# A minibinder at the C-terminal strand of a DUF306 protein

The target is a DUF306 domain-containing protein from Pseudomonadota: MQNLLRADNIFAAICFFACTNICEAKGMSTIWYSELSLGGIHHGDSKKIVSEKLGSPDRQDDLRQNKAPRMIYPGLTVWLGENGGSVVFLRSADAKYCTPSDICPGMSFERAKETYTSMKISTRDGDRLSAYFGSPLSFKLIFEVENDRVVAIGAGYLASFDVRPK

The starting design is a 76-residue minibinder: MSKKFKQDLEYILEGNKLTITVPDIDEDIPLEEIMEDTIEFVKEKFKGKLEVEKITIYLFPSYKMAYLEVKVKKKK

Predicted structure:
Amino acid sequence: MQNLLRADNIFAAICFFACTNICEAKGMSTIWYSELSLGGIHHGDSKKIVSEKLGSPDRQDDLRQNKAPRMIYPGLTVWLGENGGSVVFLRSADAKYCTPSDICPGMSFERAKETYTSMKISTRDGDRLSAYFGSPLSFKLIFEVENDRVVAIGAGYLASFDVRPK
Amino acid sequence: MSKKFKQDLEYILEGNKLTITVPDIDEDIPLEEIMEDTIEFVKEKFKGKLEVEKITIYLFPSYKMAYLEVKVKKKK
Repeated sequence: MQNLLRADNIFAAICFFACTNICEAKGMSTIWYSELSLGGIHHGDSKKIVSEKLGSPDRQDDLRQNKAPRMIYPGLTVWLGENGGSVVFLRSADAKYCTPSDICPGMSFERAKETYTSMKISTRDGDRLSAYFGSPLSFKLIFEVENDRVVAIGAGYLASFDVRPK
Repeated sequence: MSKKFKQDLEYILEGNKLTITVPDIDEDIPLEEIMEDTIEFVKEKFKGKLEVEKITIYLFPSYKMAYLEVKVKKKK
């Protein structure tokens, strides 16, 4: 029975906290579309919705300035699609902007791996690594990691833009 | 003017479609600068025999890289 103490320890923790949901698995093995969010901003949100939720950005870039369309907030960058219509990618470097499963910049990478159980390492360079949860060529969460700590989280799908020589 | 792409970029040419992988790209880089660097890369690699008609730039912000799909045609 003692070798089942992980379950017993979890049940003991439940008794002490009364409202914990430790018995409910919080691990996610397959990405849901609703997980493509940081700080309540979702993939597919319109520029108007982003502004309604976060107010005016510190800076906006667009194609008229020969730049990829973005709304830039302190600690959160929002990439918009080619026509500037909707969110295609988000990057958070601030603990204010977390995933729907409450993984935030500043947390341990181990905590992120416990929550997103099918994560894969995409690059490693010494104490720095990048990992993803989801598809390597489609929708995913991306964890930028230094010294086993999440320093930034990306969410969404790649941004693409057509340019033509004159 | 814009900084030249590294000469050893990975690329694949299939018919009129040239695919280039560009690592270490600044997310703030102007799209026109990417275009100009691509045009110069194609000019040097193919000795001026190919002309760039369109570039589709795929940005990977968390990886700080770009993937370029370049439509080319023969200049002559």

The site comprises the target's C-terminal segment, from Y157 to K166, a loop around N66, and neighboring strands bearing both nonpolar and charged side chains. All structures here are model-generated, and the effects on binding are predicted from those interfaces rather than measured. Every mutation is in the binder, and each mutant is compared with the parent, the best design up to that point.

## Helix 1 and strand 3

E32D, in helix 1, is predicted to boost binding. The starting design has no reliable placement on the target, so there are no earlier contacts to compare. In the mutant, D32 rests against target N66 and makes a backbone hydrogen bond to it. Aspartate keeps the charge of glutamate with a shorter reach, which may suit a close approach to this loop. The mutant becomes the parent.

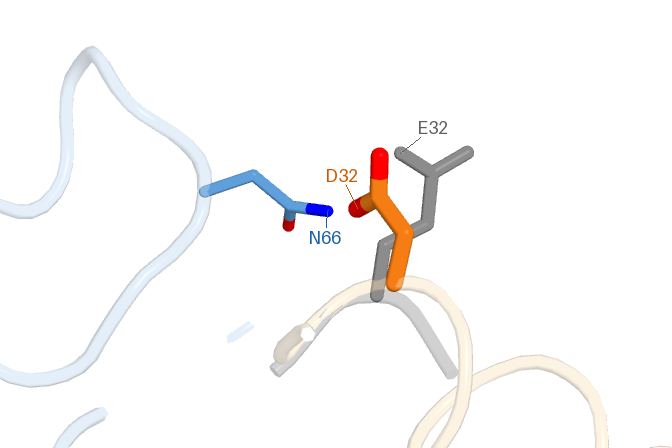
E32D beside target N66, with the old side chain in gray, the new one in orange and the target residue in blue. In every panel, a dashed line is a polar contact in that particular model; the description keeps to bonds found in a majority of the models.

Next door, L31Q is predicted to diminish binding sharply. The parent's L31 hydrogen-bonds to target N66 through the backbone and lies against target N66, K67 and V163. With glutamine, the binder has no dependable docked position. Glutamine could make the same backbone bonds, so the likelier problem is a polar amide where leucine offers nonpolar packing. L31 stays.

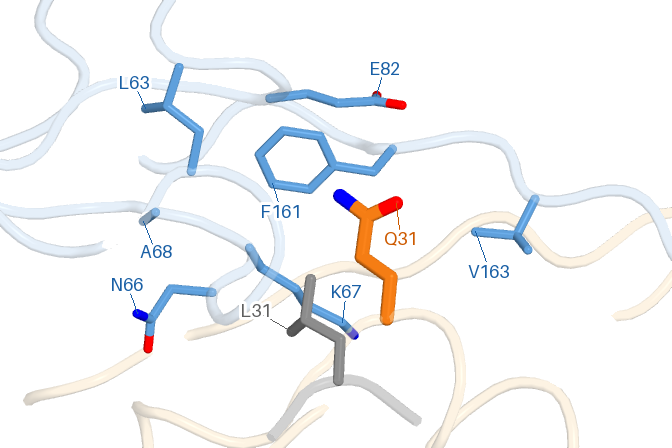
L31Q among target residues including L63, N66, K67, F161 and V163.

Combining I55Y and Y58F in strand 3 greatly diminishes predicted binding. In the parent, I55 pairs its backbone with target V163 and packs against it, while Y58 lies on target L158 and S160. The mutant cannot be placed with confidence. A bulky tyrosine might disturb the strand pairing, but its effect cannot be separated from losing the hydroxyl at position 58.

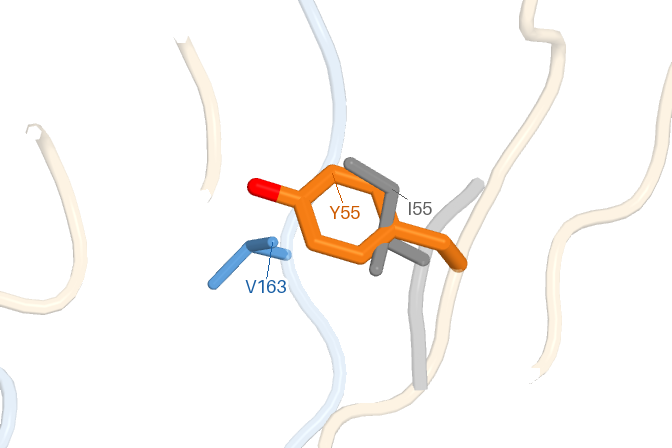
I55Y near target V163, with the mutant laid onto the parent's pose.

L31Q together with E53Y, in strand 3, is also predicted to diminish binding steeply. The parent's E53 only grazes target R164 and P165, whereas L31 is closely engaged with the target's N66 loop. No trustworthy complex emerges. Since L31Q does comparable harm alone, this mutant says little about tyrosine at position 53.

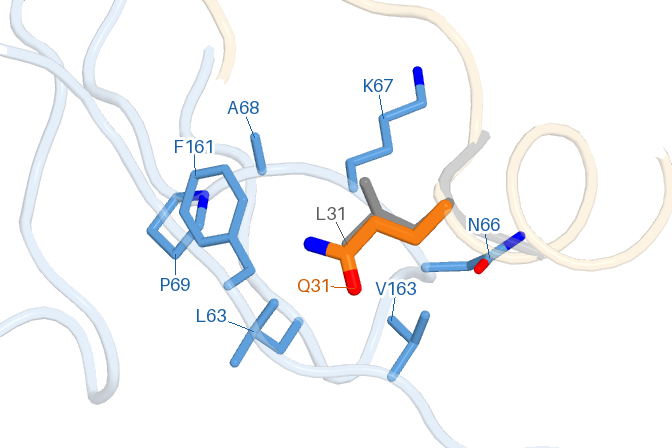
L31Q superimposed on the parent's pose, near target N66, K67 and V163.

## The loop after strand 3

S62M is predicted to boost binding substantially. The parent's serine touches target I142 and hydrogen-bonds to E144. Methionine gives up that bond but reaches across target F89, R91, I142, E144, A152, I153 and G154. Its long, flexible, nonpolar side chain probably fills a patch that serine leaves mostly uncovered.

Elsewhere, binder F60 gains packing with target Y157, and binder Y63 with target K140. Salt bridges from binder E27 to target R70 and binder D28 to target R59 disappear, as does a hydrogen bond from Y63 to target S122. The added packing appears to outweigh these losses, and S62M is carried forward.

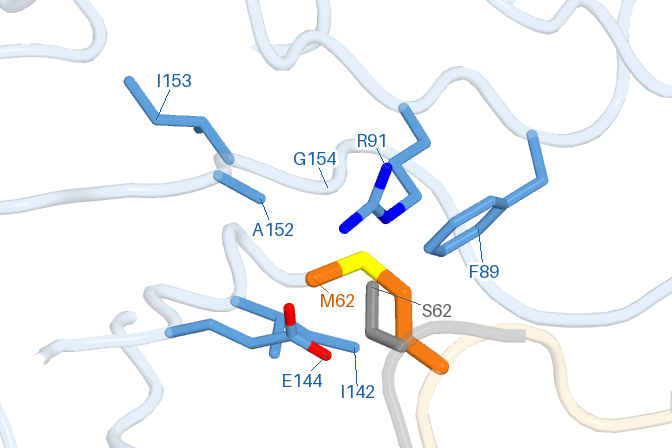
S62M with target F89, R91, I142, E144, A152, I153 and G154.

At the same position, M62E strongly diminishes predicted binding. Glutamate still touches target F89 and I142 and forms a salt bridge with K140, but it loses the rest of methionine's patch. The salt bridges of binder E27 and D28 return, while binder L31 and Y58 lose some contacts. Charge pairs seem a poor substitute for nonpolar burial here, and M62 remains.

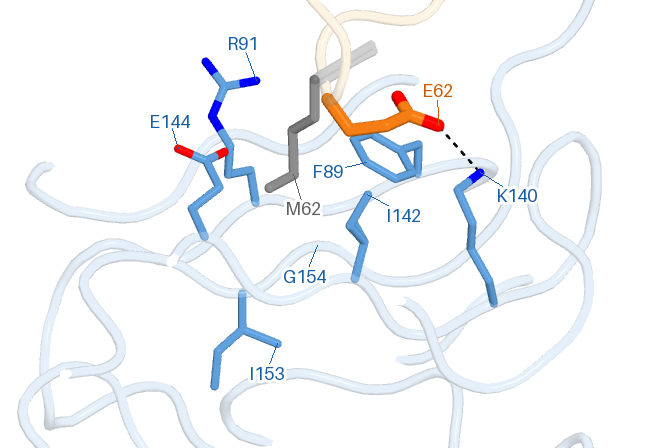
M62E amid target residues including F89, K140, I142 and E144.

One residue along, Y63E is predicted to diminish binding. Tyrosine lies against target K140 and I142, and glutamate keeps the I142 contact while forming a salt bridge with K140. Binder E27 gains salt bridges too, but binder F60 trades target Y157 for L137. That shift, or the cost of taking a carboxylate partly out of water, may outweigh the new charge pairs.

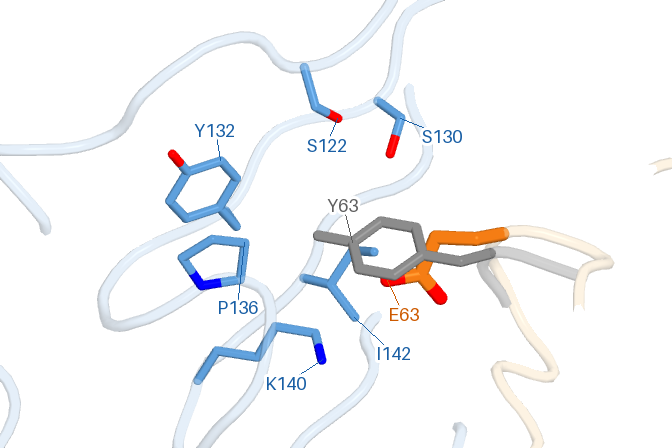
Y63E with nearby target residues, including K140 and I142.

With the opposite charge, Y63K leaves predicted binding about the same. Lysine merely brushes target K140 and loses the I142 contact, and binder M35 comes away from target R164. The tyrosine's packing therefore seems to contribute little, and the harm from glutamate probably reflects more than a missing ring. The parent is retained.

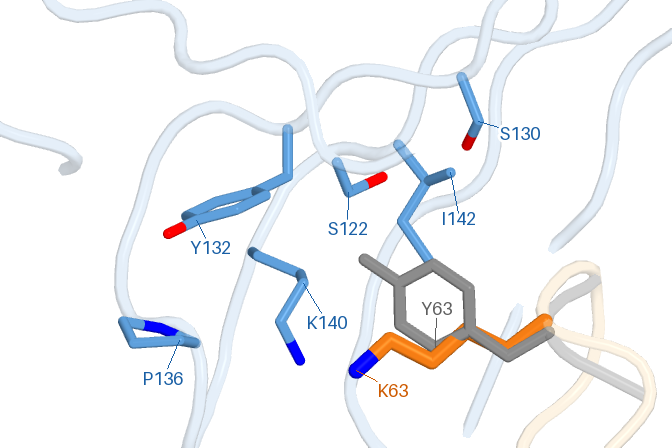
Y63K near target S122, Y132, K140 and I142.

## Strand 3, helix 1 and the loop before it

Pairing L31Q with V52L, in strand 3, is predicted to diminish binding severely. V52 has only a glancing contact with target P165 in the parent, while L31 sits against target N66, K67 and V163. Like the earlier L31Q mutants, this one has no credible binding geometry. Glutamine is the likely cause, even with M62 present, although V52L is not tested alone.

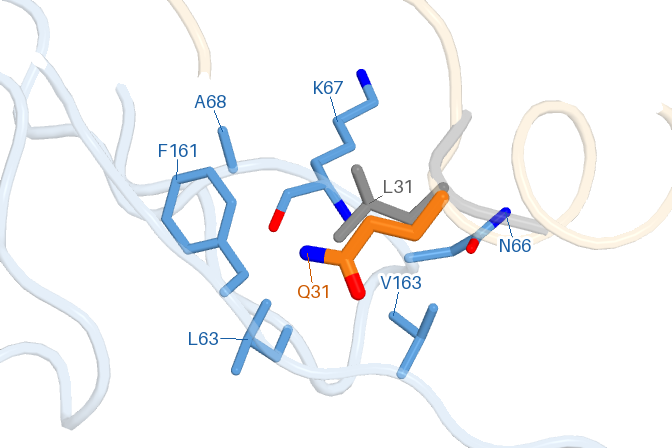
L31Q overlaid on the parent's pose, beside target L63, N66, K67 and V163.

Together, Q7K in a loop and I57V in strand 3 are predicted to boost binding. Position 7 makes no lasting contact with the target before or after. V57 keeps isoleucine's backbone pairing and packing with target F161 but no longer reaches V163. Binder I55 also loses its packing against target V163, while binder L31 gains contact with target L63.

The smaller valine, still well suited to a strand, may let the helix settle differently. Neither mutation is isolated, however, so the credit belongs to the pair, and both enter the parent.

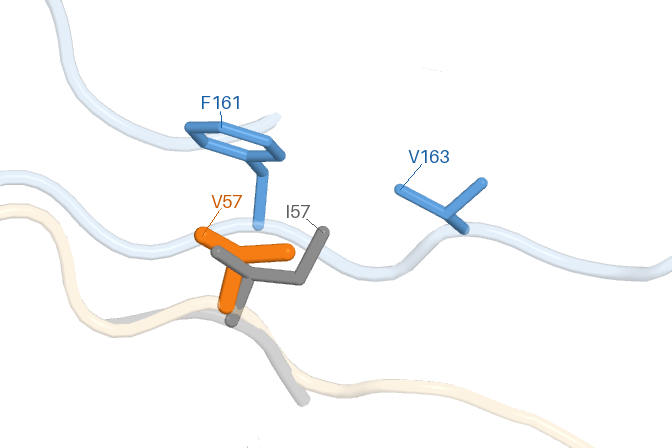
I57V next to target F161 and V163.

D28N, in the loop before helix 1, makes no appreciable difference to predicted binding. In the current parent, D28 forms a salt bridge with target R70, and asparagine replaces it with a hydrogen bond to the same residue. A neutral polar partner apparently serves about as well as a charged one. The parent keeps D28.

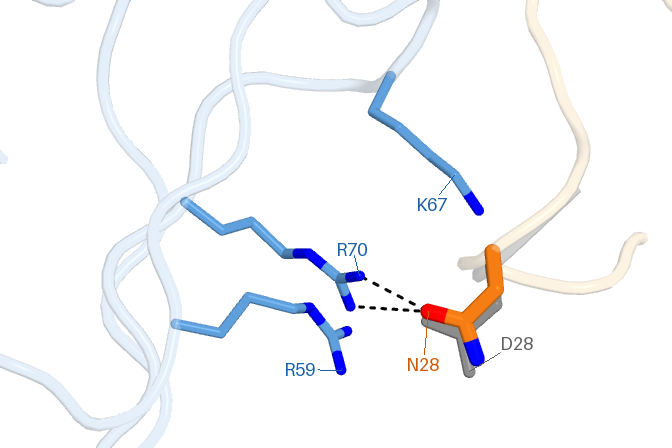
D28N with target R59, K67 and R70.

## The junction of strand 3 and its loop

At the end of strand 3, F60V is predicted to diminish binding. Phenylalanine covers target Y157 and L158, whereas valine reaches only L158. Both side chains are nonpolar, so the difference probably lies in the ring's reach and its broad surface against the target's tyrosine. F60 is kept.

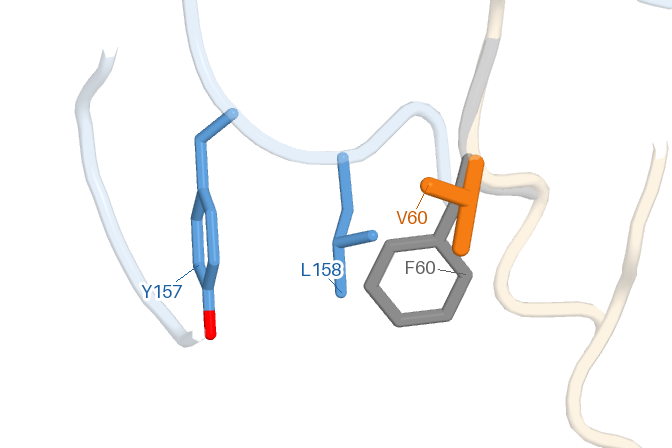
F60V beside target Y157 and L158.

Predicted binding is greatly diminished by L59P with Y63M. The parent's L59 makes a backbone hydrogen bond with target A159, and Y63 rests on target K140 and I142. The mutant finds no convincing position on the target. Proline lacks a backbone amide hydrogen and fits poorly within a paired strand, making it the stronger suspect, though this double mutant cannot prove it.

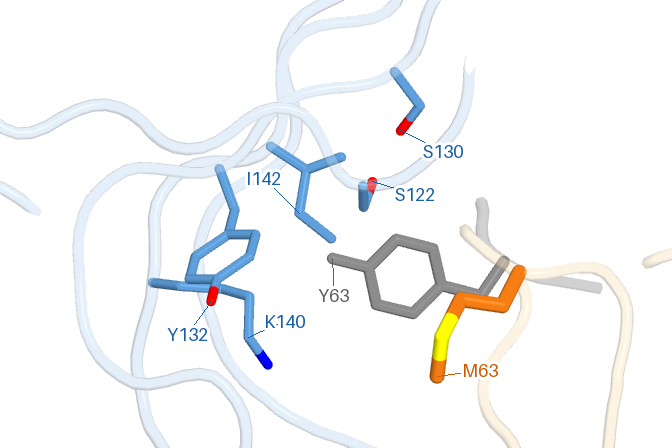
Y63M near target K140 and I142, with the mutant placed on the parent's pose.

Trimming the loop side chain with Y63A leaves predicted binding essentially unchanged. Alanine gives up the packing against target K140 and I142 and makes no persistent contact of its own. As with lysine, losing the ring costs little, a reminder that a residue can touch the target without contributing much. The parent stays as it is.

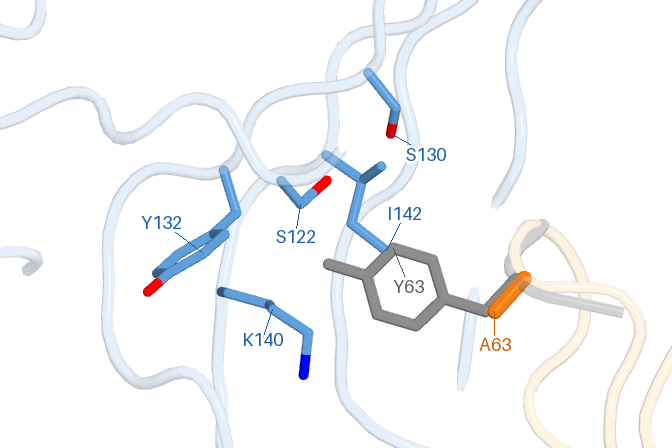
Y63A with target S122, S130, Y132, K140 and I142.

## Along the target's C-terminal segment

In helix 1, M35F is predicted to diminish binding. Methionine and phenylalanine both lie against target V163, R164 and P165, so the contacts do not explain the difference. A flexible chain may simply follow this surface better than a rigid ring. M35 is retained.

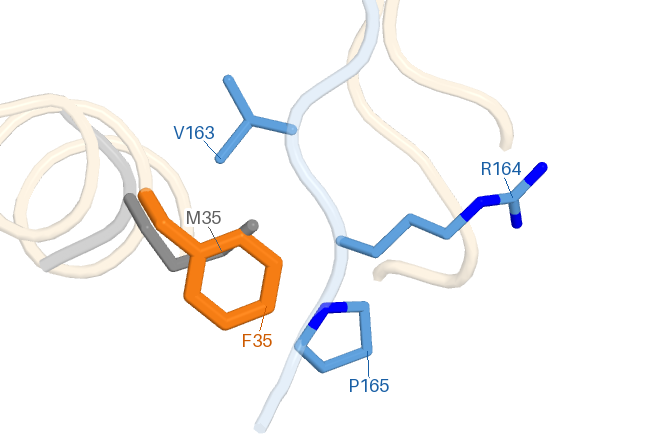
M35F against target V163, R164 and P165.

The strand 3 mutations E53Y and K54H markedly diminish predicted binding. Position 53 stays at the fringe, scarcely reaching target P165. K54 forms a salt bridge with target D162, despite lying near the like charge of target R164. Histidine touches both residues but loses the bridge.

Other contacts shift as well. Binder I39 and L59 gain packing, while binder L31, M35 and F60 lose target L63, R164 and Y157, respectively. The missing salt bridge is a plausible contributor, but neither mutation can be blamed alone, and both are discarded.

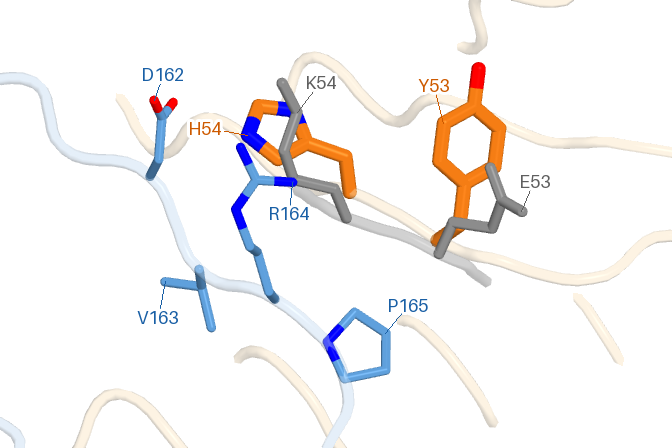
K54H and E53Y along target D162, V163, R164 and P165.

F60K with P61E, where strand 3 meets its loop, is predicted to diminish binding heavily. In the parent, F60 covers target Y157 and L158, and P61 nestles against target W79 and F89. The mutant has no reliable docked arrangement. Both mutations bring charges to a largely aromatic surface, and removing proline may also loosen the loop, so either could be responsible. Neither is kept.

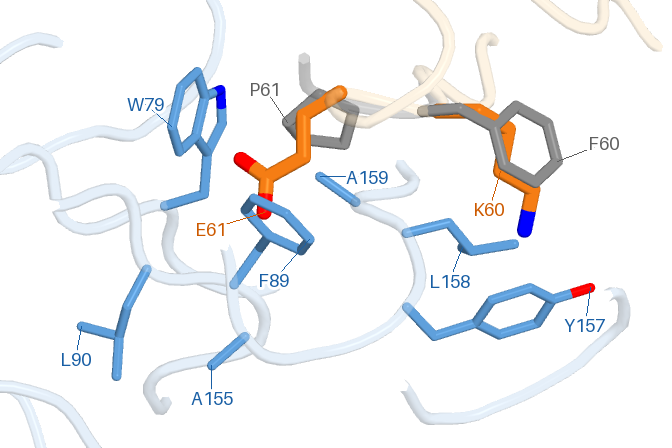
P61E and F60K laid onto the parent's pose, near target W79, F89, Y157 and L158.

## The whole interface

The best design overall carries Q7K, E32D, I57V and S62M: MSKKFKKDLEYILEGNKLTITVPDIDEDIPLDEIMEDTIEFVKEKFKGKLEVEKITVYLFPMYKMAYLEVKVKKKK

Together, these mutations are predicted to boost binding greatly over the starting design, and the interface is modelled with confidence.

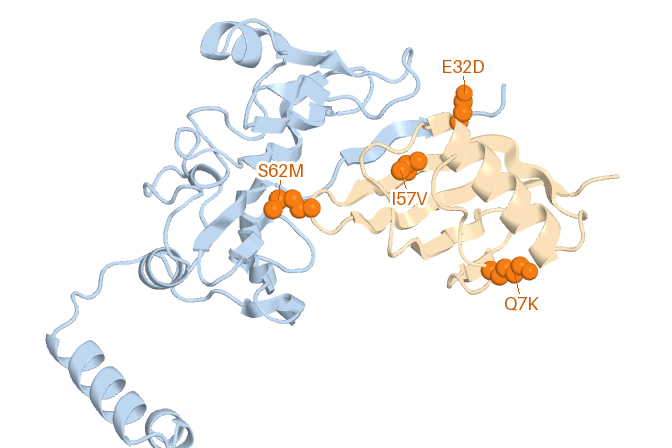
The final complex, with the target in pale blue, the binder in pale orange and side chains that differ from the start as orange spheres.

The predictions favor a binder that pairs a strand with the target's C-terminal strand, joining the backbones of binder I55, V57 and L59 to target V163, F161 and A159. Valine at position 57 is favored in company with K7. Beside this pairing, they favor a lysine at position 54 facing target D162, though that evidence comes from a double mutant.

At one end of the strand, the preferred side chains are an aromatic ring at position 60 for target Y157 and a long, nonpolar methionine at 62 for the patch around target F89, I142 and A152, with P61 between them. On helix 1, they are leucine at 31 and the short aspartate at 32 against the target's N66 loop, and flexible methionine at 35. Binder position 28 tolerates a neutral amide, and position 63 accepts lysine or alanine.

The predictions disfavor glutamine at 31, phenylalanine at 35, valine at 60 and glutamate at 62 or 63. Double mutants also caution against a bulky ring at 55, proline at 59 and charges at 60 and 61. On this target, the models favor preserving strand pairing and well-fitted nonpolar packing over adding salt bridges at their expense.